This talk is about the uroporphyrinogen III synthase domain of a fungal protein from the leotiomyceta, possibly one domain of a longer chain. Enzymes of this family close the ring of the tetrapyrrole that goes on to become heme.

The target sequence: MSSTTPDVPVLLLKTKSIPADGYQEIFAGWNNYLPTFLPVLEHRFREDALTWLKDVTSGGGFGFNETVEAPDRYGGIIFTSQRAVEAFTSIVESLDPRTRNELLPEAFPLYVVGPATARGLRSLGLKCQIIGEETGNGAALSAFMLDHYNRLPTSQTVRQDRKLPLLFLVGEVRRDIIPKSLQSPDLSQEARIGVHEVVIYETCEMASFHIDFARALEENIASEAMEQWVVVFSPQGCKAMLNCLGWLDETGRYRSEVPEASPLTTFIATIGPTTRDYLVSEFGFEPHVSAEKPSPEGIYAAIENYRNTNSETQL

The binder is a 68-residue minibinder made of four short helices. The starting sequence: MSYEEDLKALKAFLKKEGLSYSNMEYEDVIAFFESQGYKVDPEALEDEGFDLDALIDVALWYLRKYGR

The two are predicted to dock like this:
């Protein structure tokens, strides 16, 4: 039956993935869903660290040219996060292409913890070795680096009788397993590898989230939507969401009687049981559905199952 | 096995490592799974199609599915 069914907004409390997002793809073509992304976290690069990294790179800190005096030299770079790869990408893309291979030569190791990190670096077209992706975690990568870096020619890794340290581009909050493993006092002095950690980014709450969410609600009411879904991926943003919906009392607990008032009915889906349990324990609020598998397909199936099962109870 | 036991183990892991829910990375999921006694192939984990913005629930789902 042909009908002009009203759109069903799907408010996704996450940052939209680039270049493609699975929630955008799965919701955009079916059942008049209208996906919208409302970020709850912000990743912010540290400008001073980016400037420093560009200066080190441009000054020959990763190059093998011994006639260039570089105040900071490194024998390799370690990556364990996508944001660190993105920061490094911005530096590489700012370099003169004609000097790039001298500044980042073929034998220079870029140590990566997993396949996604490796793909990000490979997209730059560098000649560098990109290695370690099969290791999967910092402990395994540390063991790999201890073997690999210590087997590289000393003409590459030693300057003035000192083994060059590895540069580790990190977020403000991180584990210390790699620096501790590589610099362990249980290792012989010859086996130890120095690590210089540089905080290149930090993750913080999206300060505008409550405004962004309230605006999205106003727009959906104004467009005369009758049904909307909010998809929650983590505890972040839950309180602001429930507050904007008017579902919390003065003590911050879910109201036993939610007043009125809009013809727009809002349903809450959670990505999994940890997020569901957070809403229950912190606010006394039971979400309408929780995905069985924490994936775009899992959320889509949970929402579809709920709507089909409850279609006979709608007015 | 108990979801609540798995969640308690995950919280203990995060506290020990100095992480919060918002600062987990993909490799931390693998490290947690291995801390529970299971070896993880990073490429196989990636092939599952998980939502990487919800790594807490990914860690617990994967542990329940393949570890227990």
């Amino acid at each position: 039956m042909s009908s002009t069914t009203p759109d069903v907004p799907v408010l996704l409390l996450k940052t939209k993935s680039i270049p493609a997002d699975g929630y955008q793809e799965i919701f955009a073509g079916w059942n008049n869903y209208l996906p919208t992304f409302l970020p709850v976290l912000e990743h912010r690069f540290r400008e001073d660290a980016l400037t420093w990294l560009k200066d080190v790179t441009s000054g020959g800190g990763f190059g093998f040219n011994e006639t260039v005096e570089a105040p900071d030299r490194y024998g390799g770079i370690i990556f364990t996060s996508q944001r660190a790869v993105e920061a490094f990408t911005s530096i590489v893309e700012s370099l003169d292409p004609r000097t790039r291979n001298e500044l980042l030569p073929e034998a220079f190791p870029l140590y990566v913890v997993g396949p996604a990190t490796a793909r990000g670096l490979r997209s730059l077209g560098l000649k560098c070795q990109i290695i370690g992706e099969e290791t999967g975690n910092g402990a395994a990568l540390s063991a790999f680096m201890l073997d690999h870096y210590n087997r590289l020619p000393t003409s590459q890794t030693v300057r003035q009788d000192r083994k060059l340290p590895l540069l580790f581009l990190v977020g403000e909050v991180r584990r210390d397993i790699i620096p501790k493993s590589l610099q362990s006092p249980d290792l012989s002095q010859e086996a130890r590898i120095g690590v210089h950690e540089v905080v290149i980014y930090e993750t913080c709450e999206m300060a505008s989230f409550h405004i962004d969410f309230a605006r999205a609600l106003e727009e959906n009411i104004a467009s005369e939507a009758m049904e909307q879904w909010v998809v929650v991926f983590s505890p972040q943003g839950c309180k602001a969401m429930l507050n904007c919906l008017g579902w919390l009392d003065e003590t911050g607990r879910y109201r036993s009687e939610v007043p009125e008032a809009s013809p727009l009915t809002t349903f809450i889906a959670t990505i999994g049981p940890t997020t569901r349990d957070y809403l229950v324990s912190e606010f006394g609020f039971e979400p309408h559905v929780s995905a069985e598998k924490p994936s775009p397909e899992g959320i889509y199936a949970a929402i579809e199952n709920y709507r089909n099962t409850n279609s006979e109870t709608q007015l | 096995m108990s979801y609540e036991e798995d969640l308690k183990a995950l919280k203990a892991f995060l506290k020990k490592e100095g992480l919060s829910y918002s600062n987990m990375e993909y490799e931390d999921v693998i490290a947690f799974f291995e801390s529970q006694g299971y070896k993880v192939d990073p490429e196989a984990l990636e092939d599952e199609g998980f939502d990487l913005d919800a790594l807490i629930d990914v860690a617990l789902w994967y542990l329940r599915k393949y570890g227990r």

One caution first: the structures here are models, and every verdict on binding comes from computed interface scores, not from experiments.

The target site is a string of loops and helix ends. It has positive charges at K14, R83, R119, R174, R175 and K293. Between them lie small or greasy surfaces: L41, V113 to N137, F233, P235, the stretch from I271 to T275, and P294. The starting binder sets acids against many of the charges: E17, E27 and D28 at R175, E25 at R83, E46 at R119, E48 at K293 and D53 at K14. Its helix 4 lies along I271 to T275, where D57 makes several hydrogen bonds.

Each design changes the working design, meaning the best one so far. A replacement is carried forward only if its design ranks higher.

## P42Y, F50L and D51V

We begin with three replacements around helix 3 and the loop after it. In the working design, P42 sits against the target's P115 and G136. F50 lies on K293 and P294, and D51 rests on Y23.

This design ranks lower, so the starting binder remains the working design. Y42 keeps P115 but loses G136. L50 only grazes P294, and V51 has just light contact with Y23 and F233. D28 does gain packing on R175. A likely reason for the drop is that leucine, smaller than phenylalanine and not aromatic, covers less of the K293 and P294 surface.

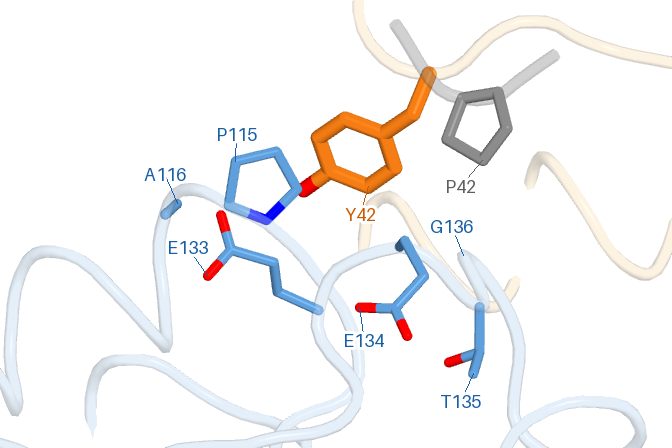
P42Y beside the target's P115, A116 and G136, with the old side chain in gray, the new one in orange and the target in blue. Only one of the repeated predictions is pictured each time, with dashes for its possible hydrogen bonds; the discussion ignores those that don't recur across predictions.

## E17D, E27Q, E48A and W61L

Now four positions spread across the binder. E17 forms a salt bridge with R175. E27 does too, and also packs on V113 and N137 while its side chain hydrogen-bonds to the backbone of G138. E48 pairs with K293. W61 covers K293 and P294 and reaches the backbone of E292.

The design is predicted to bind far worse, and the working design stands. The model finds no placement it can trust, so there are no new contacts to compare. The loss of negative charge opposite R175 and K293 probably contributes, but four changes came together and none can be blamed alone.

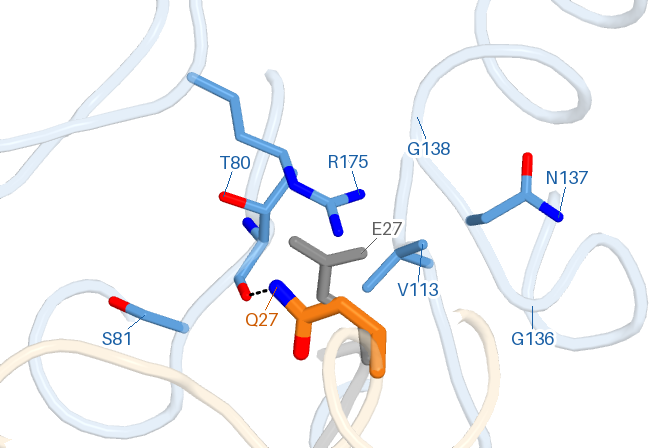
E27Q near the target's V113, N137, G138 and R175.

## E17K, D28E, I30V and D53E

E17 comes up again, this time with a reversed charge. E17 and D28 both pair with R175 in the working design. I30 packs on G136 and N137, and D53 forms a salt bridge with K14.

The prediction falls sharply, and nothing is carried forward. Again the model offers no reliable pose. The plainest suspect is K17, which would bring a positive charge toward the positive R175. D28E and D53E both keep their charge, so they look like milder changes, though this design cannot separate them.

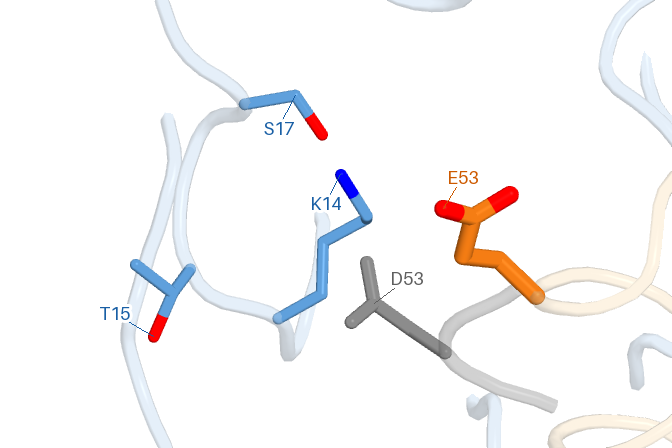
D53E near the target's K14, T15 and S17, with the variant laid onto the earlier design's pose.

## N23S, I30E and E48F

Here, N23 packs on V173, I30 on G136 and N137, and E48 holds its salt bridge with K293.

This one comes out far behind in the prediction, so the starting binder is still the one to beat. No dependable interface emerges. Replacing E48 with phenylalanine removes the negative partner of K293, which may be part of the cost. N23S and I30E arrive in the same design, so their shares stay unknown.

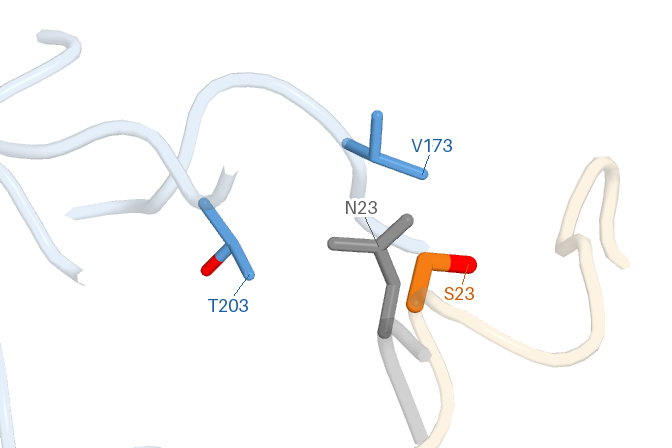
N23S near the target's V173 and T203, with the variant laid onto the earlier design's pose.

## Y3L, E25Q, G49W and F50Q

Four replacements again. Y3, near the start of helix 1, packs on P273 and hydrogen-bonds to T274 and D277. E25 rests on S81 and pairs with R83. G49 has no lasting contact with the target, and F50 lies on K293 and P294.

Binding is predicted to weaken by a large margin, and the working design is unchanged. The modelled complex is too uncertain to read contact by contact. Two aromatic rings that touch the target, at 3 and 50, are gone, and that loss may matter. The new tryptophan at 49 and the lost charge at 25 are confounded with it.

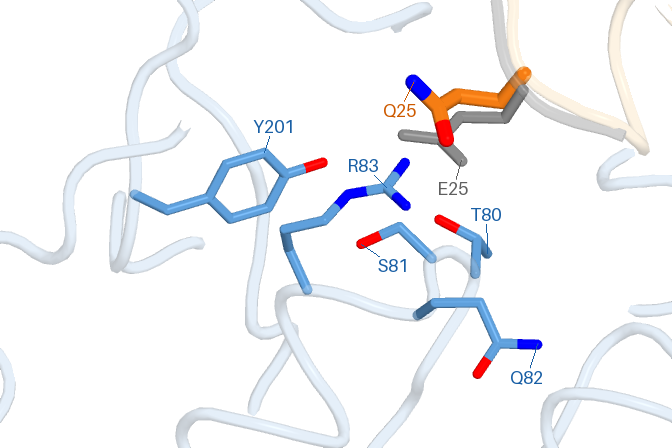
E25Q near the target's S81 and R83, with the variant laid onto the earlier design's pose.

## S22A, D53E, L60M and W61Y

D53E returns in new company. S22 packs on the target's L41. D53 has its salt bridge with K14, L60 only skims T274, and W61 covers K293 and P294 with a hydrogen bond to the backbone of E292.

This design ranks better, and all four replacements enter the working design. A22 still packs on L41, and M60 still just skims T274. E53 gives up the K14 salt bridge and instead hydrogen-bonds to the backbone of T15. Y61 keeps K293 and P294 but not the E292 bond. Nearby, D51 gains a hydrogen bond to S17. The new polar contacts around T15 and S17 may account for the gain, though the four changes are not separated.

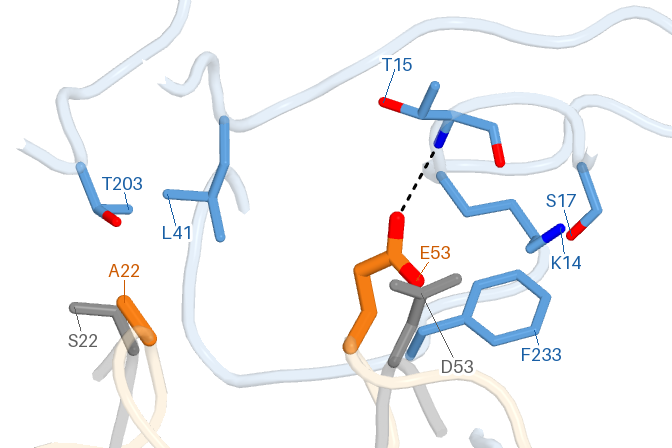
D53E and S22A near the target's K14, T15, S17 and L41.

## F50Y

A single replacement this time, so whatever happens belongs to it. F50 lies on K293 and P294.

The design comes out ahead in the prediction, and Y50 joins the working design. Its listed contacts are the same two residues, K293 and P294. Tyrosine keeps the aromatic ring and adds a hydroxyl, which may suit a partly polar, solvent-facing spot. The contacts themselves do not show where the gain comes from.

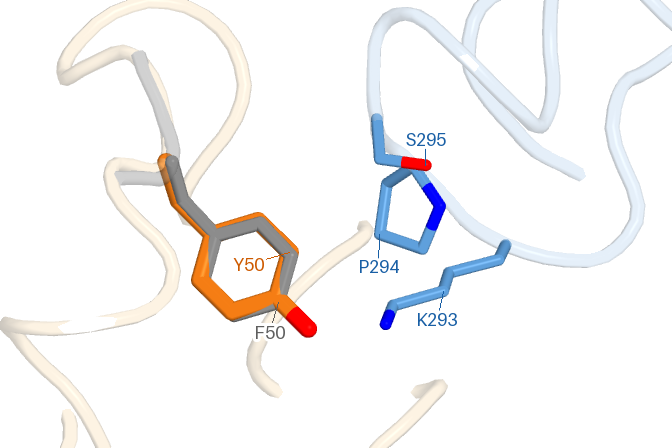
F50Y near the target's K293 and P294.

## E17M, I30E and V58A

Two familiar positions and a new one. E17 has its salt bridge with R175, I30 packs on G136 and N137, and V58 packs on P294.

The design ranks far lower, and the working design holds. This time the pose can be read, and it has shifted. M17 makes no lasting contact, E30 only grazes G136, and A58 only grazes P294. E53 picks up packing on L41, but A22 loses L41, E25 loses S81, and E27 loses its bond to the backbone of G138. A charged side chain at 30, where a greasy one had packed, may help to dislodge the binder.

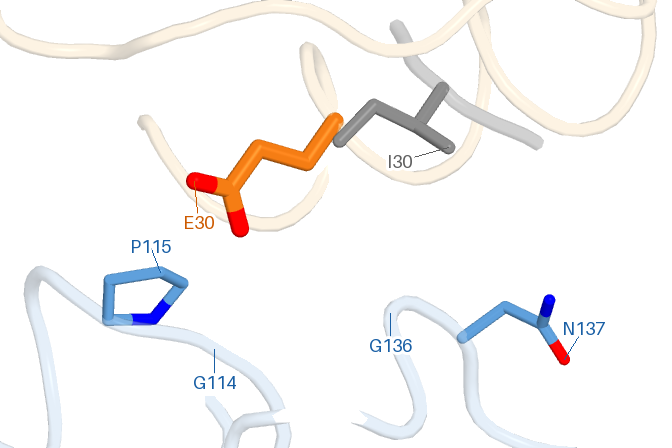
I30E near the target's P115, G136 and N137.

## D57E

Another single replacement, in the middle of helix 4. D57 packs on I271, G272 and T274, and hydrogen-bonds to the side chains and backbone of T274 and T275.

It is predicted to bind worse, so D57 stays. The surprise is that E57 keeps all of those contacts and even adds P294. What disappears is next door: A54 no longer packs on I271. The longer side chain probably needs a little more room, at its neighbor's expense.

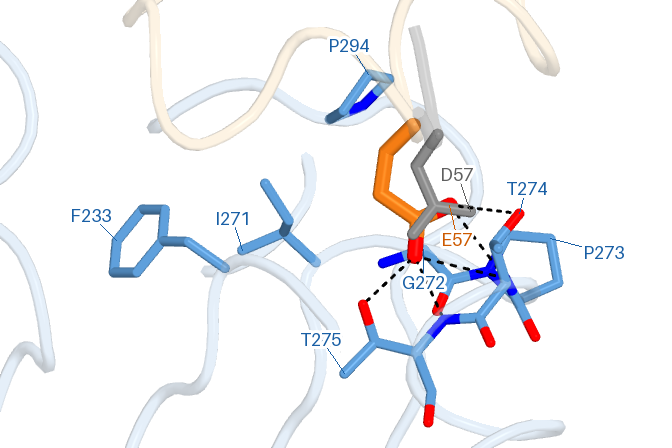
D57E near the target's I271, G272, T274, T275 and P294.

## Y3F, F33L and D47K

Back to helix 1, with two companions. In the working design, Y3 packs on P273 and D277 and hydrogen-bonds to D277 and the backbone of P273. F33 has no lasting contact with the target, and D47 only skims R119.

This design ranks higher, and all three replacements are carried forward. F3 loses both hydrogen bonds yet packs on P273, T274 and D277. L33 and K47 make no steady contact. Perhaps the aromatic ring matters more at position 3 than the hydroxyl does, but the contacts do not settle which change brings the gain.

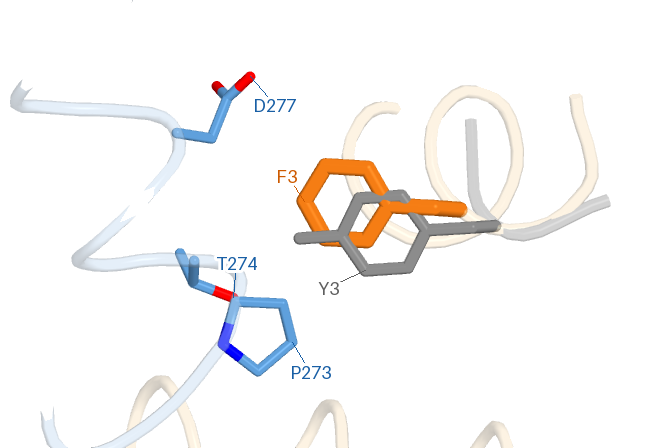
Y3F near the target's P273, T274 and D277.

## Y50F, L52R and D57E

Position 50 goes back to phenylalanine here, alongside D57E and a new arginine. Y50 lies on K293 and P294, L52 just skims R83, and D57 has its hydrogen bonds to T274 and T275.

The ranking is about level, so the working design is kept. F50 covers the same two residues. R52 sits near R83, like charge near like, which looks unhelpful. E57 repeats its earlier pattern, gaining P294 while A54 loses I271. Why these changes add up to no difference is not clear from the contacts.

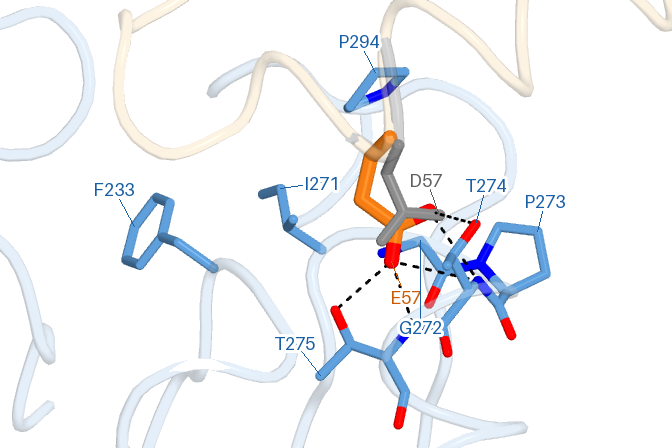
D57E, here alongside Y50F and L52R, near the target's I271, T274, T275 and P294.

## L7R, E25Q, A31E and D57E

L7 lightly touches T274 and D277. E25 now packs on S81 and hydrogen-bonds to it. A31 skims N137 and R175, and D57 is as before.

This design ranks worse, and nothing changes in the working design. There is a real gain: E31 forms a salt bridge with R175, and R64 packs on P273. Against that, R7 has no steady contact, Q25 keeps only its packing on S81, E27 loses its bond to the backbone of G138, and A54 again loses I271. A new salt bridge apparently does not make up for several smaller losses.

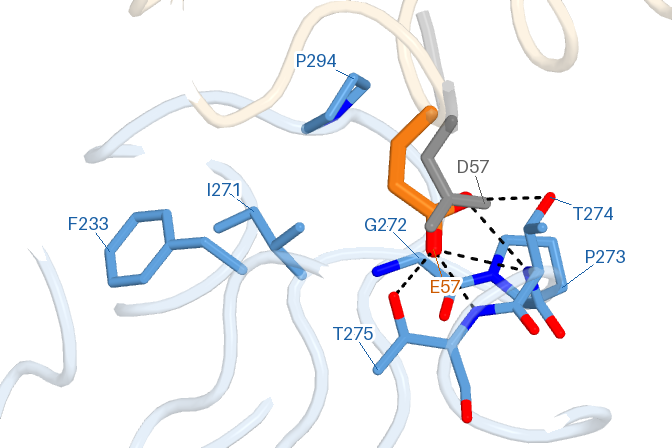
D57E, here alongside L7R, E25Q and A31E, near the target's I271, G272, T274 and P294.

## E34T

One replacement on helix 2. E34 hydrogen-bonds to the target's N137.

The prediction barely moves, and E34 stays. T34 makes no lasting contact, so the bond is lost at no visible cost. It probably contributes little to the predicted binding.

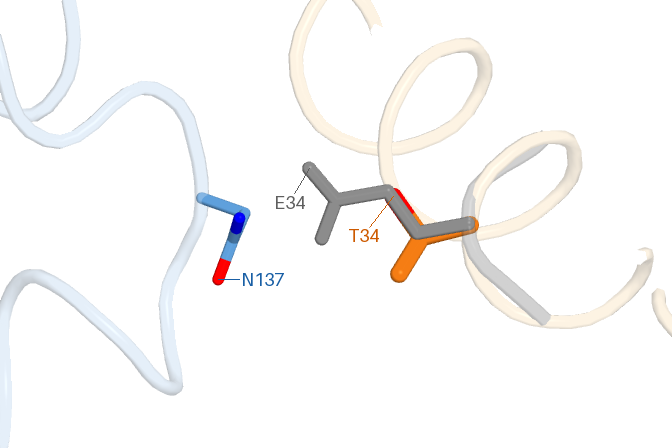
E34T near the target's N137.

## F3Y, L19F and D57E

Position 3 returns to tyrosine, with two partners. F3 packs on P273, T274 and D277. L19 packs on R174 and R175, and D57 holds T274 and T275.

The design falls far behind in the prediction, and the working design stands. E57 keeps its hydrogen bonds, but Y3 and F19 both lose steady contact, and E46 no longer packs on A116. The larger ring at 19 may not fit against the two arginines. Since Y3 does make contact in earlier designs, tyrosine alone is an unlikely culprit.

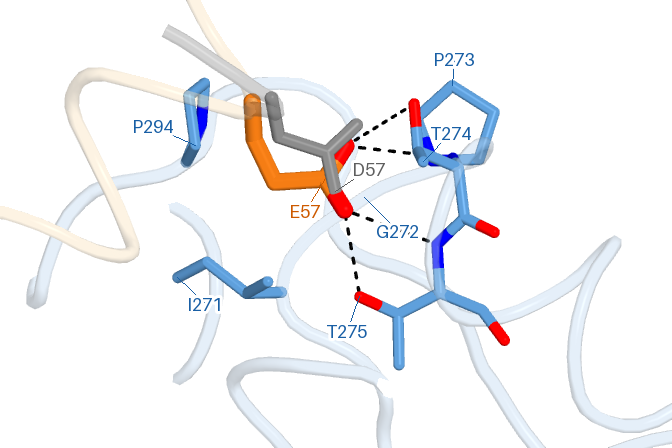
D57E, here alongside F3Y and L19F, near the target's I271, G272, T274 and T275.

## Where the working design ends up

The best design overall is the one that took in Y3F, F33L and D47K, on top of F50Y and the earlier set S22A, D53E, L60M and W61Y. It is predicted to bind far better than the starting binder.

The final sequence: MSFEEDLKALKAFLKKEGLSYANMEYEDVIAFLESQGYKVDPEALEKEGYDLEALIDVAMYYLRKYGR

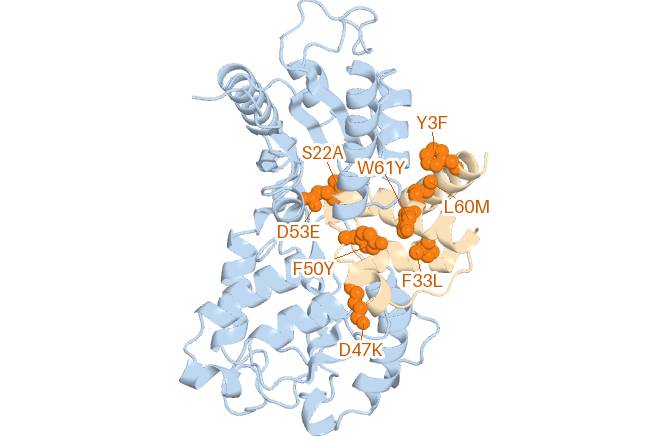
The whole final complex, with the target in pale blue, the binder in pale orange and the side chains that differ from the start as orange spheres.

## What this target wants from a binder

The predictions favor acids facing the arginines and lysines. E17, E27 and D28 gather around R175, and E48 pairs with K293. Every design that changes E17, E27 or E48 ranks far lower, though always with other changes alongside.

At 57, they favor aspartate. Glutamate keeps the hydrogen bonds to T274 and T275 but ranks lower when tested alone. At 53, glutamate can serve, bonding to the backbone of T15.

Over K293 and P294, they favor aromatic rings at 50 and 61. Tyrosine at 50 is the clearest single gain, while leucine or glutamine there appears only in designs that fall behind. Position 3 also seems to want a ring, against P273 and T274.

At 30, a greasy isoleucine suits G136, and both designs with glutamate there rank far lower. Position 19 seems best left as leucine, on the evidence of one mixed design. E34 looks like the freest contact to change.

What to avoid, then, is positive charge near R175 or R83, charge at position 30, and extra length at 57.